The target is the probable S-adenosyl-L-methionine-binding protein MJ1583 from Methanocaldococcus jannaschii.

Target sequence (residues cited without a prefix): MYYLKPIGVVEQNENYTVLNIFDEFVEGLDGLKEGDYIIVLVWFHKNDSEEKRKILKVHPRGDINNPLKGVFATRSPYRPNPIGKYTVKIHKIYRNKIFIDKIDAYNETPIIDIKIFSEKLDCPKI

Starting antibody Fv (heavy chain H: and light chain L:, each numbered sequentially): VH: QVQLVQSGAEVKKPGASVKVSCKASGYISQYSPYNWMRQAPGQGLEWMGWIRPYSGGTKYADKFQGRVTFTLDTSISTAYMELSRLRSDDTAVYYCARGEGYGSPFEYWGQGTLVTVSS VL: DVVMTQSPLSLPVTLGQPASISCRSSQSLSILEGYEELHWYLQKPGQSPQLLIYKASNRASGVPDRFSGSGSGTDFTLKISRVEAEDVGVYYCMQKLDSSPTFGQGTKLEIK

Structure prediction before any mutation:
Amino acid sequence: MYYLKPIGVVEQNENYTVLNIFDEFVEGLDGLKEGDYIIVLVWFHKNDSEEKRKILKVHPRGDINNPLKGVFATRSPYRPNPIGKYTVKIHKIYRNKIFIDKIDAYNETPIIDIKIFSEKLDCPKI
Amino acid sequence: QVQLVQSGAEVKKPGASVKVSCKASGYISQYSPYNWMRQAPGQGLEWMGWIRPYSGGTKYADKFQGRVTFTLDTSISTAYMELSRLRSDDTAVYYCARGEGYGSPFEYWGQGTLVTVSS
Amino acid sequence: DVVMTQSPLSLPVTLGQPASISCRSSQSLSILEGYEELHWYLQKPGQSPQLLIYKASNRASGVPDRFSGSGSGTDFTLKISRVEAEDVGVYYCMQKLDSSPTFGQGTKLEIK
Repeated sequence: MYYLKPIGVVEQNENYTVLNIFDEFVEGLDGLKEGDYIIVLVWFHKNDSEEKRKILKVHPRGDINNPLKGVFATRSPYRPNPIGKYTVKIHKIYRNKIFIDKIDAYNETPIIDIKIFSEKLDCPKI
Repeated sequence: QVQLVQSGAEVKKPGASVKVSCKASGYISQYSPYNWMRQAPGQGLEWMGWIRPYSGGTKYADKFQGRVTFTLDTSISTAYMELSRLRSDDTAVYYCARGEGYGSPFEYWGQGTLVTVSS
Repeated sequence: DVVMTQSPLSLPVTLGQPASISCRSSQSLSILEGYEELHWYLQKPGQSPQLLIYKASNRASGVPDRFSGSGSGTDFTLKISRVEAEDVGVYYCMQKLDSSPTFGQGTKLEIK
């Protein structure tokens, strides 16, 4: 059995979005700086029910007129592991706080991982 | 409606220990720590540390390190603060407090628990 | 540690008159413009502290609009436009730059 630990939470309102990193993980931020792009992985905790995690097909963007697709062919939060992914720019880092652009996530959404964005690694060359 | 309800007042002798409970009711983020403060008679507020209900992780203020222990019983939504080797200058009202979220200030406070240490 | 210093420590005020309490920190509490980790509490006689102002200038739910907060950097102010009898108590500023807050010494507001 594998499990994930949250490393922090999203703090978001009308005015700002901040990643608050728990004390024990703050050393992991060393080397990040203003202007960096990062990949933020969150857990969509409001989709974490046995019923919602069993959904394997959706109408993309909730539009019944779109044909059903498997959840892995979409970015739907309805999926076996409701992980959200955001690529965002860092505007400021201060102690345990990372200030970023607004994301489509609720206040107190748990953060499960952060990775540095790399064009070489993250952008397919087709 | 969020409430934090603490255990009742206690009278202890020097050298003893005291355990104060703080029971939460209503919805609060599981990432919002229980913070513990104390207030000696006629004095200001002093932060003692916190415990996170999600993980059981703790942080203790340096002054209390080695004498205070925070624990949880998540089945009844209750945090505990135990202070050992009591001295007369530990006489205070002890408060638990929580914010709405991890990074929030303390929106919710318990009613306080008077601990009197006297010989 | 971040040291919080309040002034005055005792504040006698005539009913209906304005009041002003100063809080100074040993480090800047402004992380960004509009993001200040300075909060104000009121402890009425015999009661627990209650949140008045969060992030320097935002009133907590149910707090009357006669209370206002302002400031940035290391200098912050709580103002009461017209003091009422229910405003009696001790006012504390608190910083929370990380998970380890510190409080000012308190300002005791009394009606004279």

All structures and effects on binding described here are computed predictions, not measurements.

What happens with H:Arg52Asn, which replaces a CDR-H2 arginine that lies against target Phe22 and forms a salt bridge with Glu24? Predicted affinity is about the same, so the starting antibody remains the template, the best design to date. The asparagine makes no lasting contact, but H:Ser55 gains a hydrogen bond to Glu24, which may compensate.

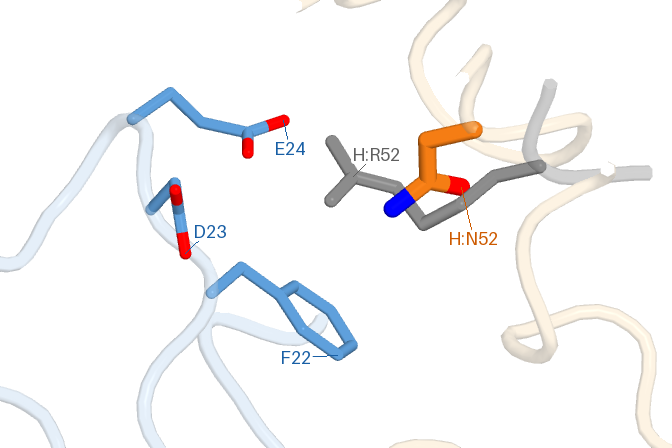
H:Arg52Asn near Phe22, Asp23 and Glu24, with the old side chain gray, the new one orange and target residues blue. Dashes in these pictures mark polar contacts in a single prediction; the text counts only contacts that most of the models share.

How do H:Gly101Tyr, L:Gln27Tyr and L:Asp98Gln fare together? The CDR-H3 glycine grazes Glu108, while Arg95 takes a hydrogen bond from the CDR-L1 glutamine and a salt bridge from the CDR-L3 aspartate. The modelled interface is no better or worse. H:Tyr101 rests on Glu11 and Glu108, L:Tyr27 brushes Tyr94, and L:Gln98 hydrogen-bonds to Tyr94. These gains perhaps offset the bonds lost at Arg95.

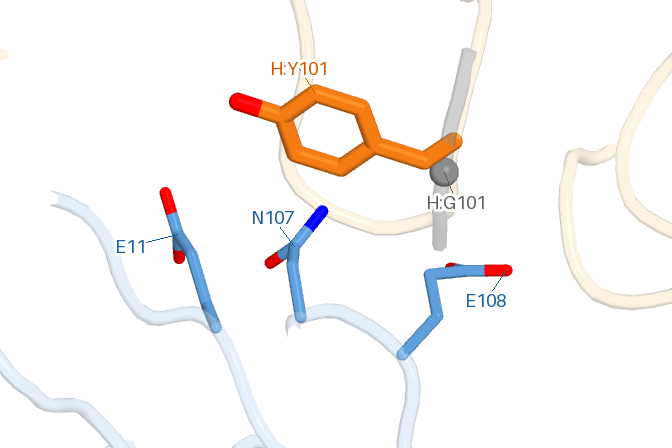
H:Gly101Tyr with target Glu11, Asn107 and Glu108.

What about H:Ser29Asn, L:Ile31Phe and L:Tyr35His? The CDR-H1 serine hydrogen-bonds to Glu108. In CDR-L1, the isoleucine touches Tyr94, Lys97 and Phe99, and the tyrosine hydrogen-bonds to Glu11 while covering Tyr16, Val18, Lys97 and Phe99. By the model, this design is about as likely to bind as the template. Both hydrogen bonds survive, and the phenylalanine spreads onto Val18, possibly making up for the smaller histidine's retreat from Val18 and Phe99.

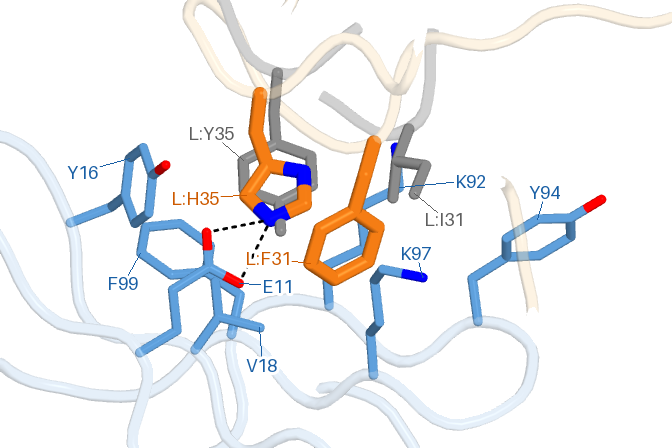
L:Ile31Phe and L:Tyr35His among target Glu11, Tyr16, Val18, Tyr94, Lys97 and Phe99.

Does L:Ser99Asn matter, where the CDR-L3 serine hydrogen-bonds to Asp23? Predicted affinity holds steady. The asparagine gives up that bond and only skims Asn96, suggesting that the bond contributes little.

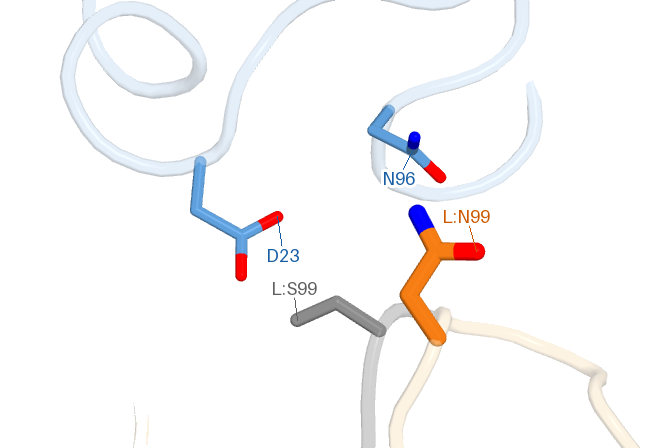
L:Ser99Asn beside target Asp23 and Asn96.

What follows from H:Tyr31Phe, at a CDR-H1 ring seated on Pro6, Val9, Phe22 and Pro110? The modelled interface is of similar quality. Phenylalanine covers the same nonpolar patch, so the hydroxyl appears dispensable.

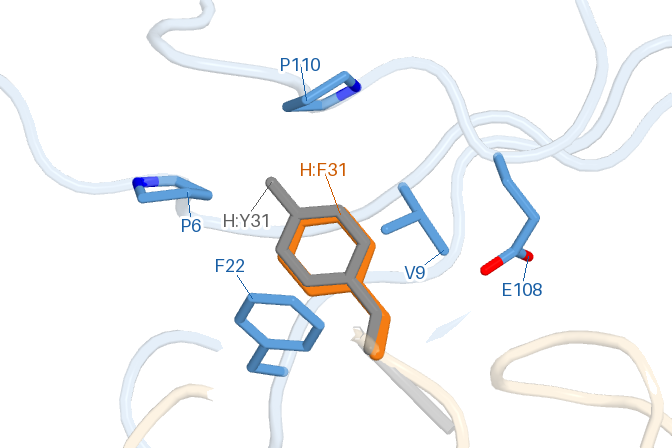
H:Tyr31Phe with target Pro6, Val9, Phe22 and Pro110.

And if H:Tyr31Thr comes with H:Arg52Leu and L:Leu97Tyr? This replaces the ring on that patch, the arginine paired with Glu24, and a CDR-L3 leucine against Tyr94 and Arg95. Predicted affinity decreases sharply. Threonine reaches only Val9 and Phe22, H:Leu52 hardly meets Glu24, and L:Tyr97 hydrogen-bonds to Tyr94 but leaves Arg95. Since losing the arginine alone is tolerated, uncovering the nonpolar patch is a plausible cause, though no substitution is isolated.

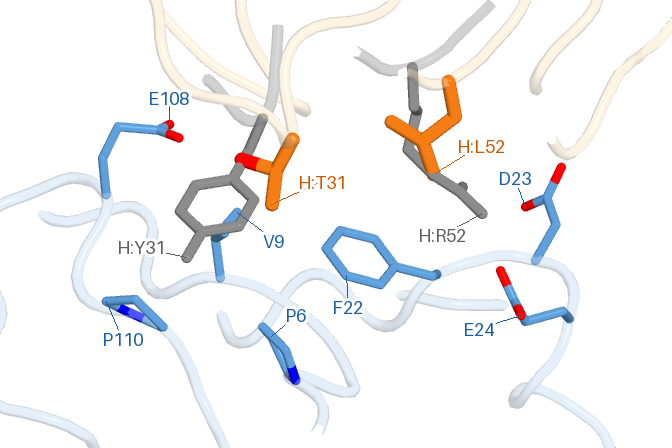
H:Tyr31Thr and H:Arg52Leu with target Pro6, Val9, Phe22, Glu24 and Pro110.

What does a charge do in L:Ile31Glu? The isoleucine lies against Tyr94, Lys97 and Phe99, with a backbone hydrogen bond to Lys92. The model finds binding about equally likely. Glutamate keeps those contacts and adds a salt bridge to Lys97, whose benefit may be cancelled by the cost of drawing a charge out of water.

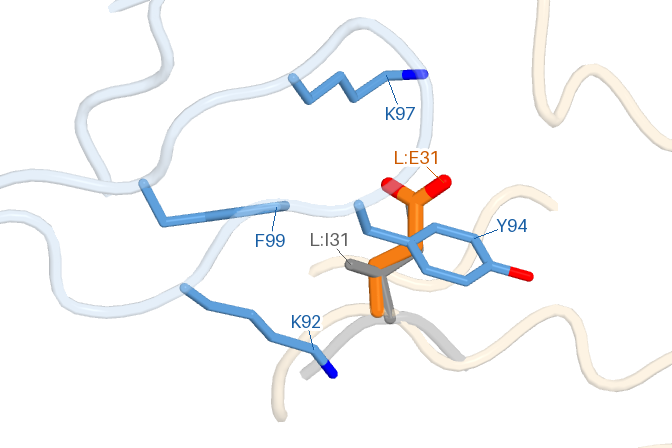
L:Ile31Glu among target Lys92, Tyr94, Lys97 and Phe99.

How does L:Tyr35Asn compare, replacing the ring that bonds to Glu11 and spans Tyr16, Val18, Lys97 and Phe99? The modelled interface deteriorates. Asparagine hydrogen-bonds to Tyr16 and touches Phe99, but loses Glu11, Val18 and Lys97. The earlier histidine retains Glu11 and Lys97, so reaching these residues probably matters.

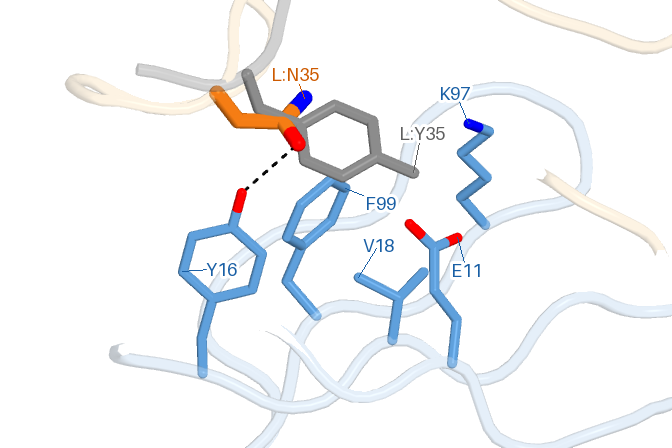
L:Tyr35Asn with target Glu11, Tyr16, Val18, Lys97 and Phe99.

What comes of combining L:Ile31Gln, L:Leu32Ile and L:Glu37Trp in CDR-L1? In the template, the isoleucine meets Tyr94, Lys97 and Phe99, the leucine meets Lys92 and Phe99, and the glutamate pairs with Lys97. The design is less likely to bind, by the model. L:Gln31 favors Lys92 and Tyr94, L:Ile32 touches His91 and Phe99, and L:Trp37 covers Tyr94, Lys97 and Phe99. The bulky indole may displace its neighbors, but the contacts do not settle the cause.

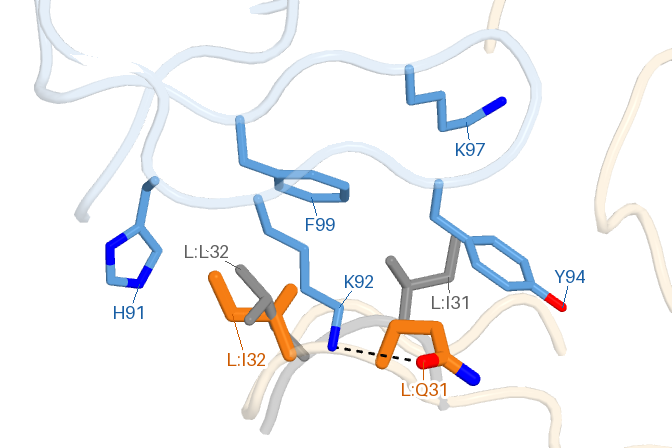
L:Ile31Gln and L:Leu32Ile with target His91, Lys92, Tyr94, Lys97 and Phe99.

Where do H:Gly101Tyr, L:Leu32Tyr and L:Glu37Ser lead? They replace the glycine near Glu108, the leucine on Lys92 and Phe99, and the glutamate bridging to Lys97. Predicted affinity hardly moves. H:Tyr101 leans on Glu11 and Glu108, L:Tyr32 adds His91, and the serine has no stable partner. Either the salt bridge is worth little or the added packing balances its loss.

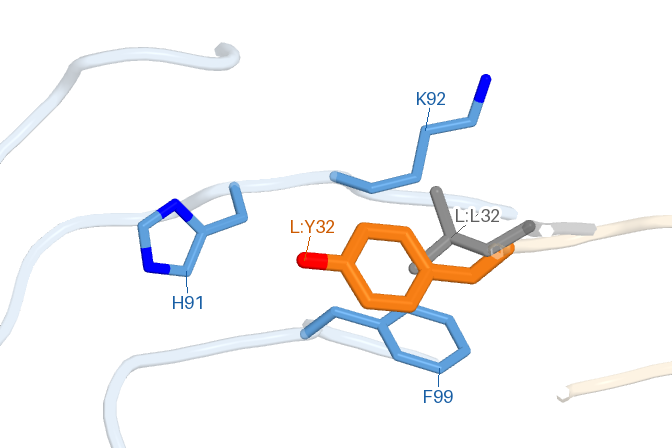
L:Leu32Tyr beside target His91, Lys92 and Phe99.

What about L:Leu32Phe, L:Glu33Pro and L:Glu37Leu? The leucine touches Lys92 and Phe99, L:Glu33 has no regular target contact, and L:Glu37 pairs with Lys97. The modelled interface improves slightly, and this design becomes the template. Phenylalanine adds His91, L:Leu37 lies along Lys97, and proline stays clear of the target. Wider nonpolar contact or a stiffer loop could be responsible, and their shares cannot be separated.

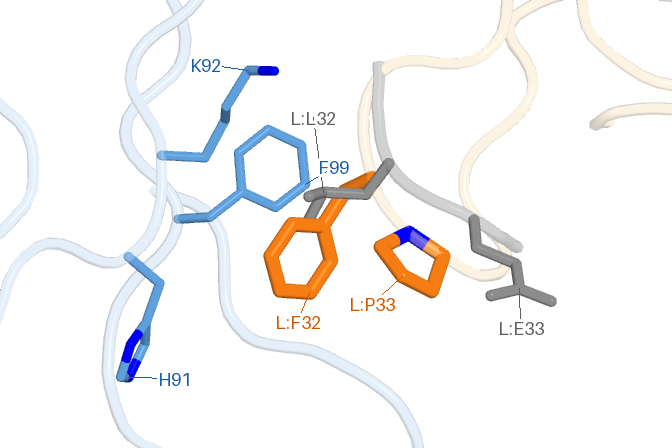
L:Leu32Phe and L:Glu33Pro with target His91, Lys92 and Phe99.

How does this template respond to L:Phe32Gln, L:Tyr35Trp and L:Asp98Gln? The phenylalanine covers His91, Lys92 and Phe99, the tyrosine bonds to Glu11, and the aspartate pairs with Arg95. Predicted affinity decreases. L:Gln32 keeps only Phe99, and L:Gln98 turns to Asp23 and Asn96. Tryptophan preserves most of the packing but loses the Glu11 hydrogen bond and the Lys97 contact. That echoes L:Tyr35Asn, although the other substitutions may contribute.

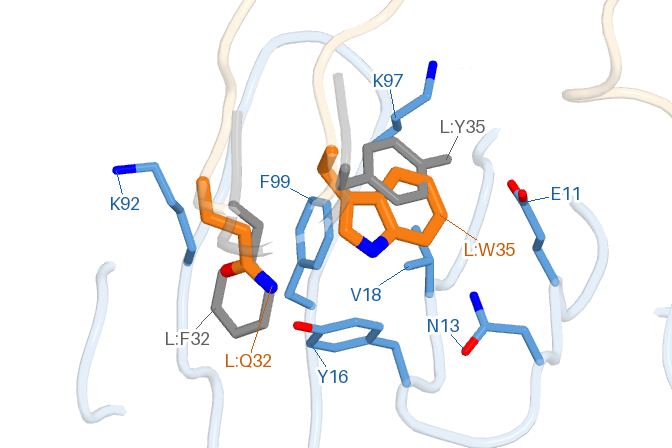
L:Tyr35Trp and L:Phe32Gln among target Glu11, Tyr16, Val18, Lys92, Lys97 and Phe99.

Does H:Gly57Val matter, at a CDR-H2 glycine with no lasting target contact? By the model, the design is more likely to bind, and the valine is carried forward. It settles against Glu24, probably adding close contact with the carbon portion of that side chain, which glycine cannot reach.

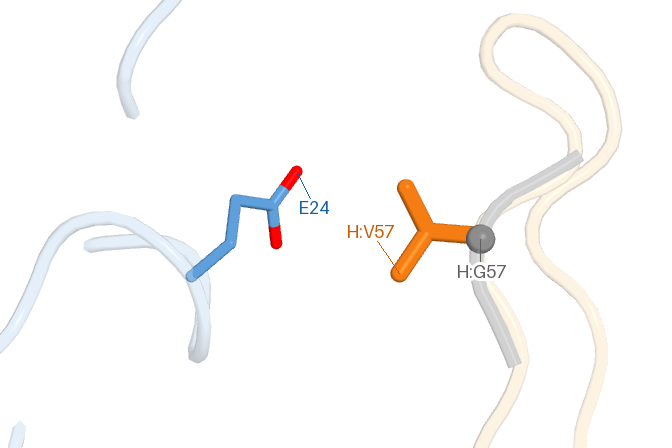
H:Gly57Val beside target Glu24.

What does a hydroxyl do in L:Phe32Tyr, where the ring now touches Tyr16, His91, Lys92 and Phe99? Predicted affinity is essentially unchanged. Tyrosine keeps all but Tyr16 and forms no hydrogen bond to the target, so its hydroxyl seems to offer nothing extra.

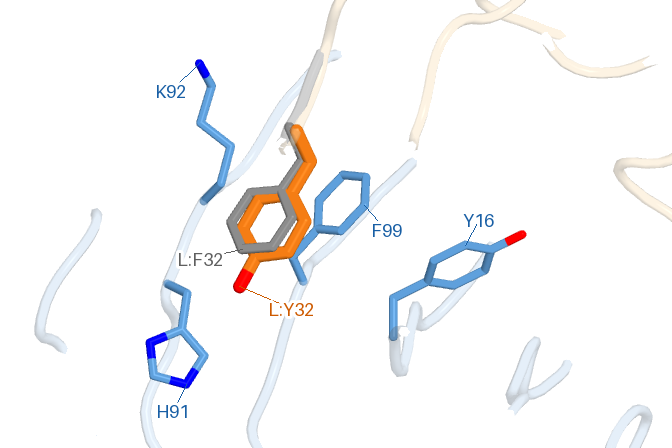
L:Phe32Tyr with target Tyr16, His91, Lys92 and Phe99.

And if L:Phe32Glu puts an acid in place of that same ring? The modelled interface neither improves nor deteriorates appreciably. Glutamate lies against Lys92 and Phe99 while releasing Tyr16 and His91. This position apparently does not need an aromatic residue, which cautions against crediting the earlier slight gain to phenylalanine.

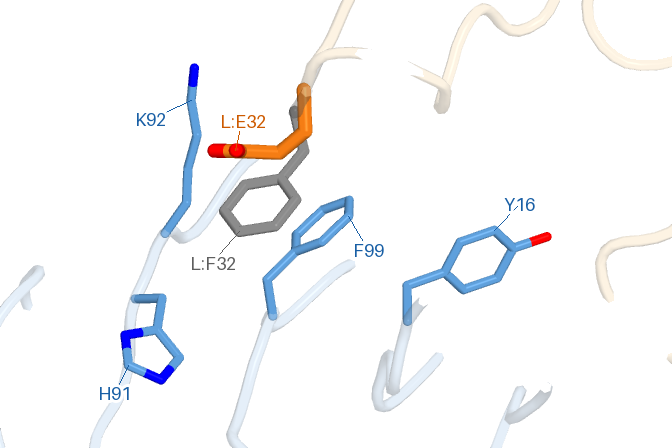
L:Phe32Glu with target Tyr16, His91, Lys92 and Phe99.

What results from H:Gly103Ala, at a CDR-H3 glycine without a consistent target partner? Predicted affinity increases, and the alanine joins the template. It makes only glancing contact with Glu11, Asn20 and Lys97, too little to explain the result clearly. The methyl group may fill a small gap or restrain the loop.

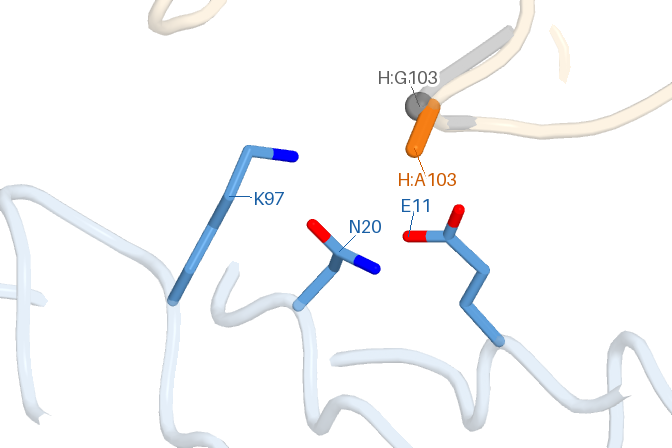
H:Gly103Ala near target Glu11, Asn20 and Lys97.

How does H:Ser29Tyr fare, enlarging the serine that touches and hydrogen-bonds to Glu108? Binding is about as likely as before, by the model. Tyrosine bonds to the Glu108 backbone and extends to Val9. Serine, asparagine and tyrosine all find a bond to Glu108, and added size seems to bring little.

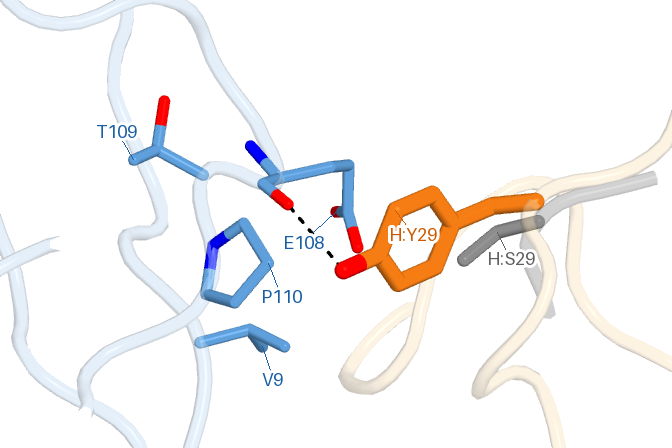
H:Ser29Tyr with target Val9, Glu108, Thr109 and Pro110.

What happens with H:Trp50Arg, where the CDR-H2 tryptophan rests on Asp23? Predicted affinity stays level. Arginine forms a salt bridge with Asp23, but H:Lys59 loses its own bridge to that residue and sits near the like-charged Arg95. One ion pair appears simply to replace another.

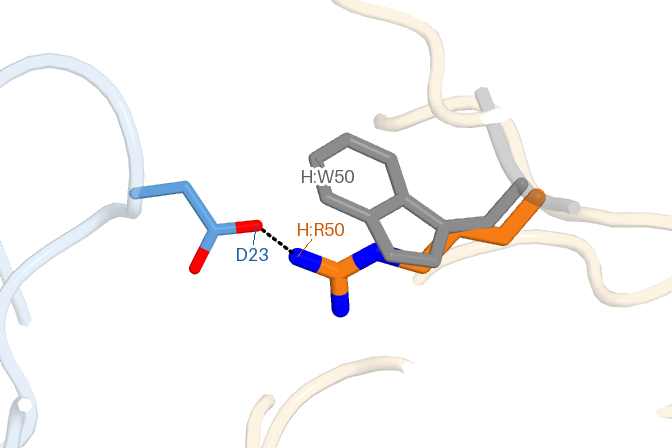
H:Trp50Arg beside target Asp23.

What do H:Val57His, H:Tyr102Gln and L:Gln27Tyr do together? The valine touches Glu24, the CDR-H3 tyrosine covers Val9, Asn20 and Phe22 and hydrogen-bonds to Asp23, and the glutamine bonds to Tyr94 and Arg95. The modelled interface deteriorates. H:His57 still meets Glu24, but H:Gln102 loses Asn20 and Asp23, and L:Tyr27 disengages. Because L:Gln27Tyr also occurs in an earlier neutral design, the missing CDR-H3 ring is a reasonable suspect, though it is not tested alone.

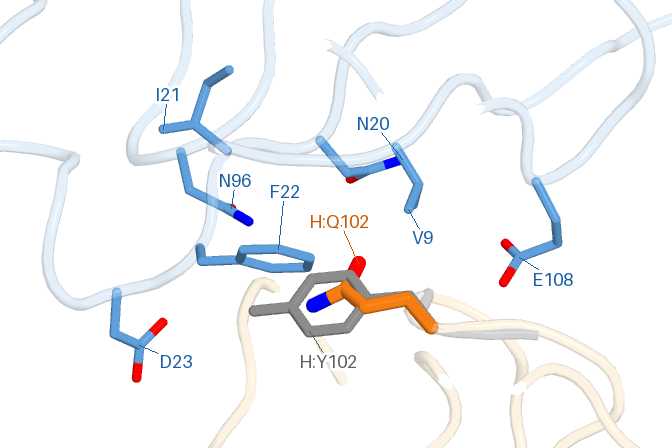
H:Tyr102Gln among target Val9, Asn20, Phe22, Asp23 and Glu108.

The best design overall carries L:Leu32Phe, L:Glu33Pro, L:Glu37Leu, H:Gly57Val and H:Gly103Ala. By the model, it is far more likely to bind than the starting antibody, and its interface is predicted with confidence.

Its sequence is: VH: QVQLVQSGAEVKKPGASVKVSCKASGYISQYSPYNWMRQAPGQGLEWMGWIRPYSGVTKYADKFQGRVTFTLDTSISTAYMELSRLRSDDTAVYYCARGEGYASPFEYWGQGTLVTVSS VL: DVVMTQSPLSLPVTLGQPASISCRSSQSLSIFPGYELLHWYLQKPGQSPQLLIYKASNRASGVPDRFSGSGSGTDFTLKISRVEAEDVGVYYCMQKLDSSPTFGQGTKLEIK

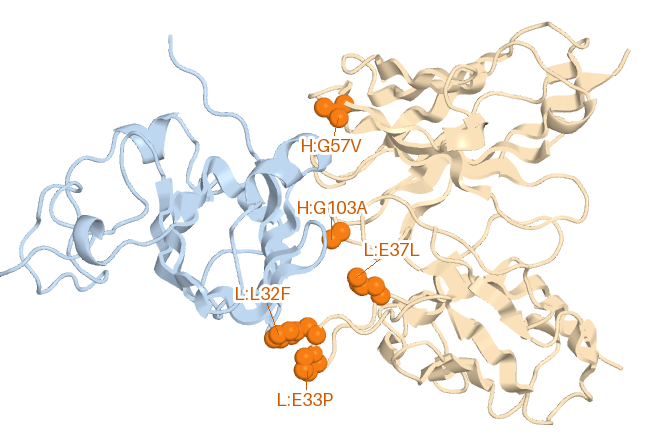
The whole final complex, with the target pale blue, the binder pale orange and side chains that differ from the start as orange spheres.

Against this target, the predictions favor an interface carried by aromatic residues. At H:31, tyrosine or phenylalanine covers the nonpolar patch of Pro6, Val9, Phe22 and Pro110, with H:Tyr102 alongside on Val9, Asn20 and Phe22. At L:35, they favor a ring that touches Lys97 and hydrogen-bonds to Glu11. The clearest predicted gains come from small nonpolar side chains in place of glycine: valine at H:57 against Glu24, and alanine at H:103. Phenylalanine, proline and leucine at L:32, L:33 and L:37 help slightly as a group.

Around this core, H:Arg52, H:Lys59, L:Lys55 and L:Asp98 complement the charges of Glu24, Asp23, Glu11 and Arg95, respectively. Yet the new salt bridges tried bring no predicted gain, and H:29, L:31 and L:32 each accept quite different side chains. The predictions argue against shortening L:Tyr35 to asparagine. With less certainty, because these substitutions come only in combinations, they also disfavor replacing the rings at H:31 or H:102 with smaller polar residues, or placing tryptophan at L:35 or L:37.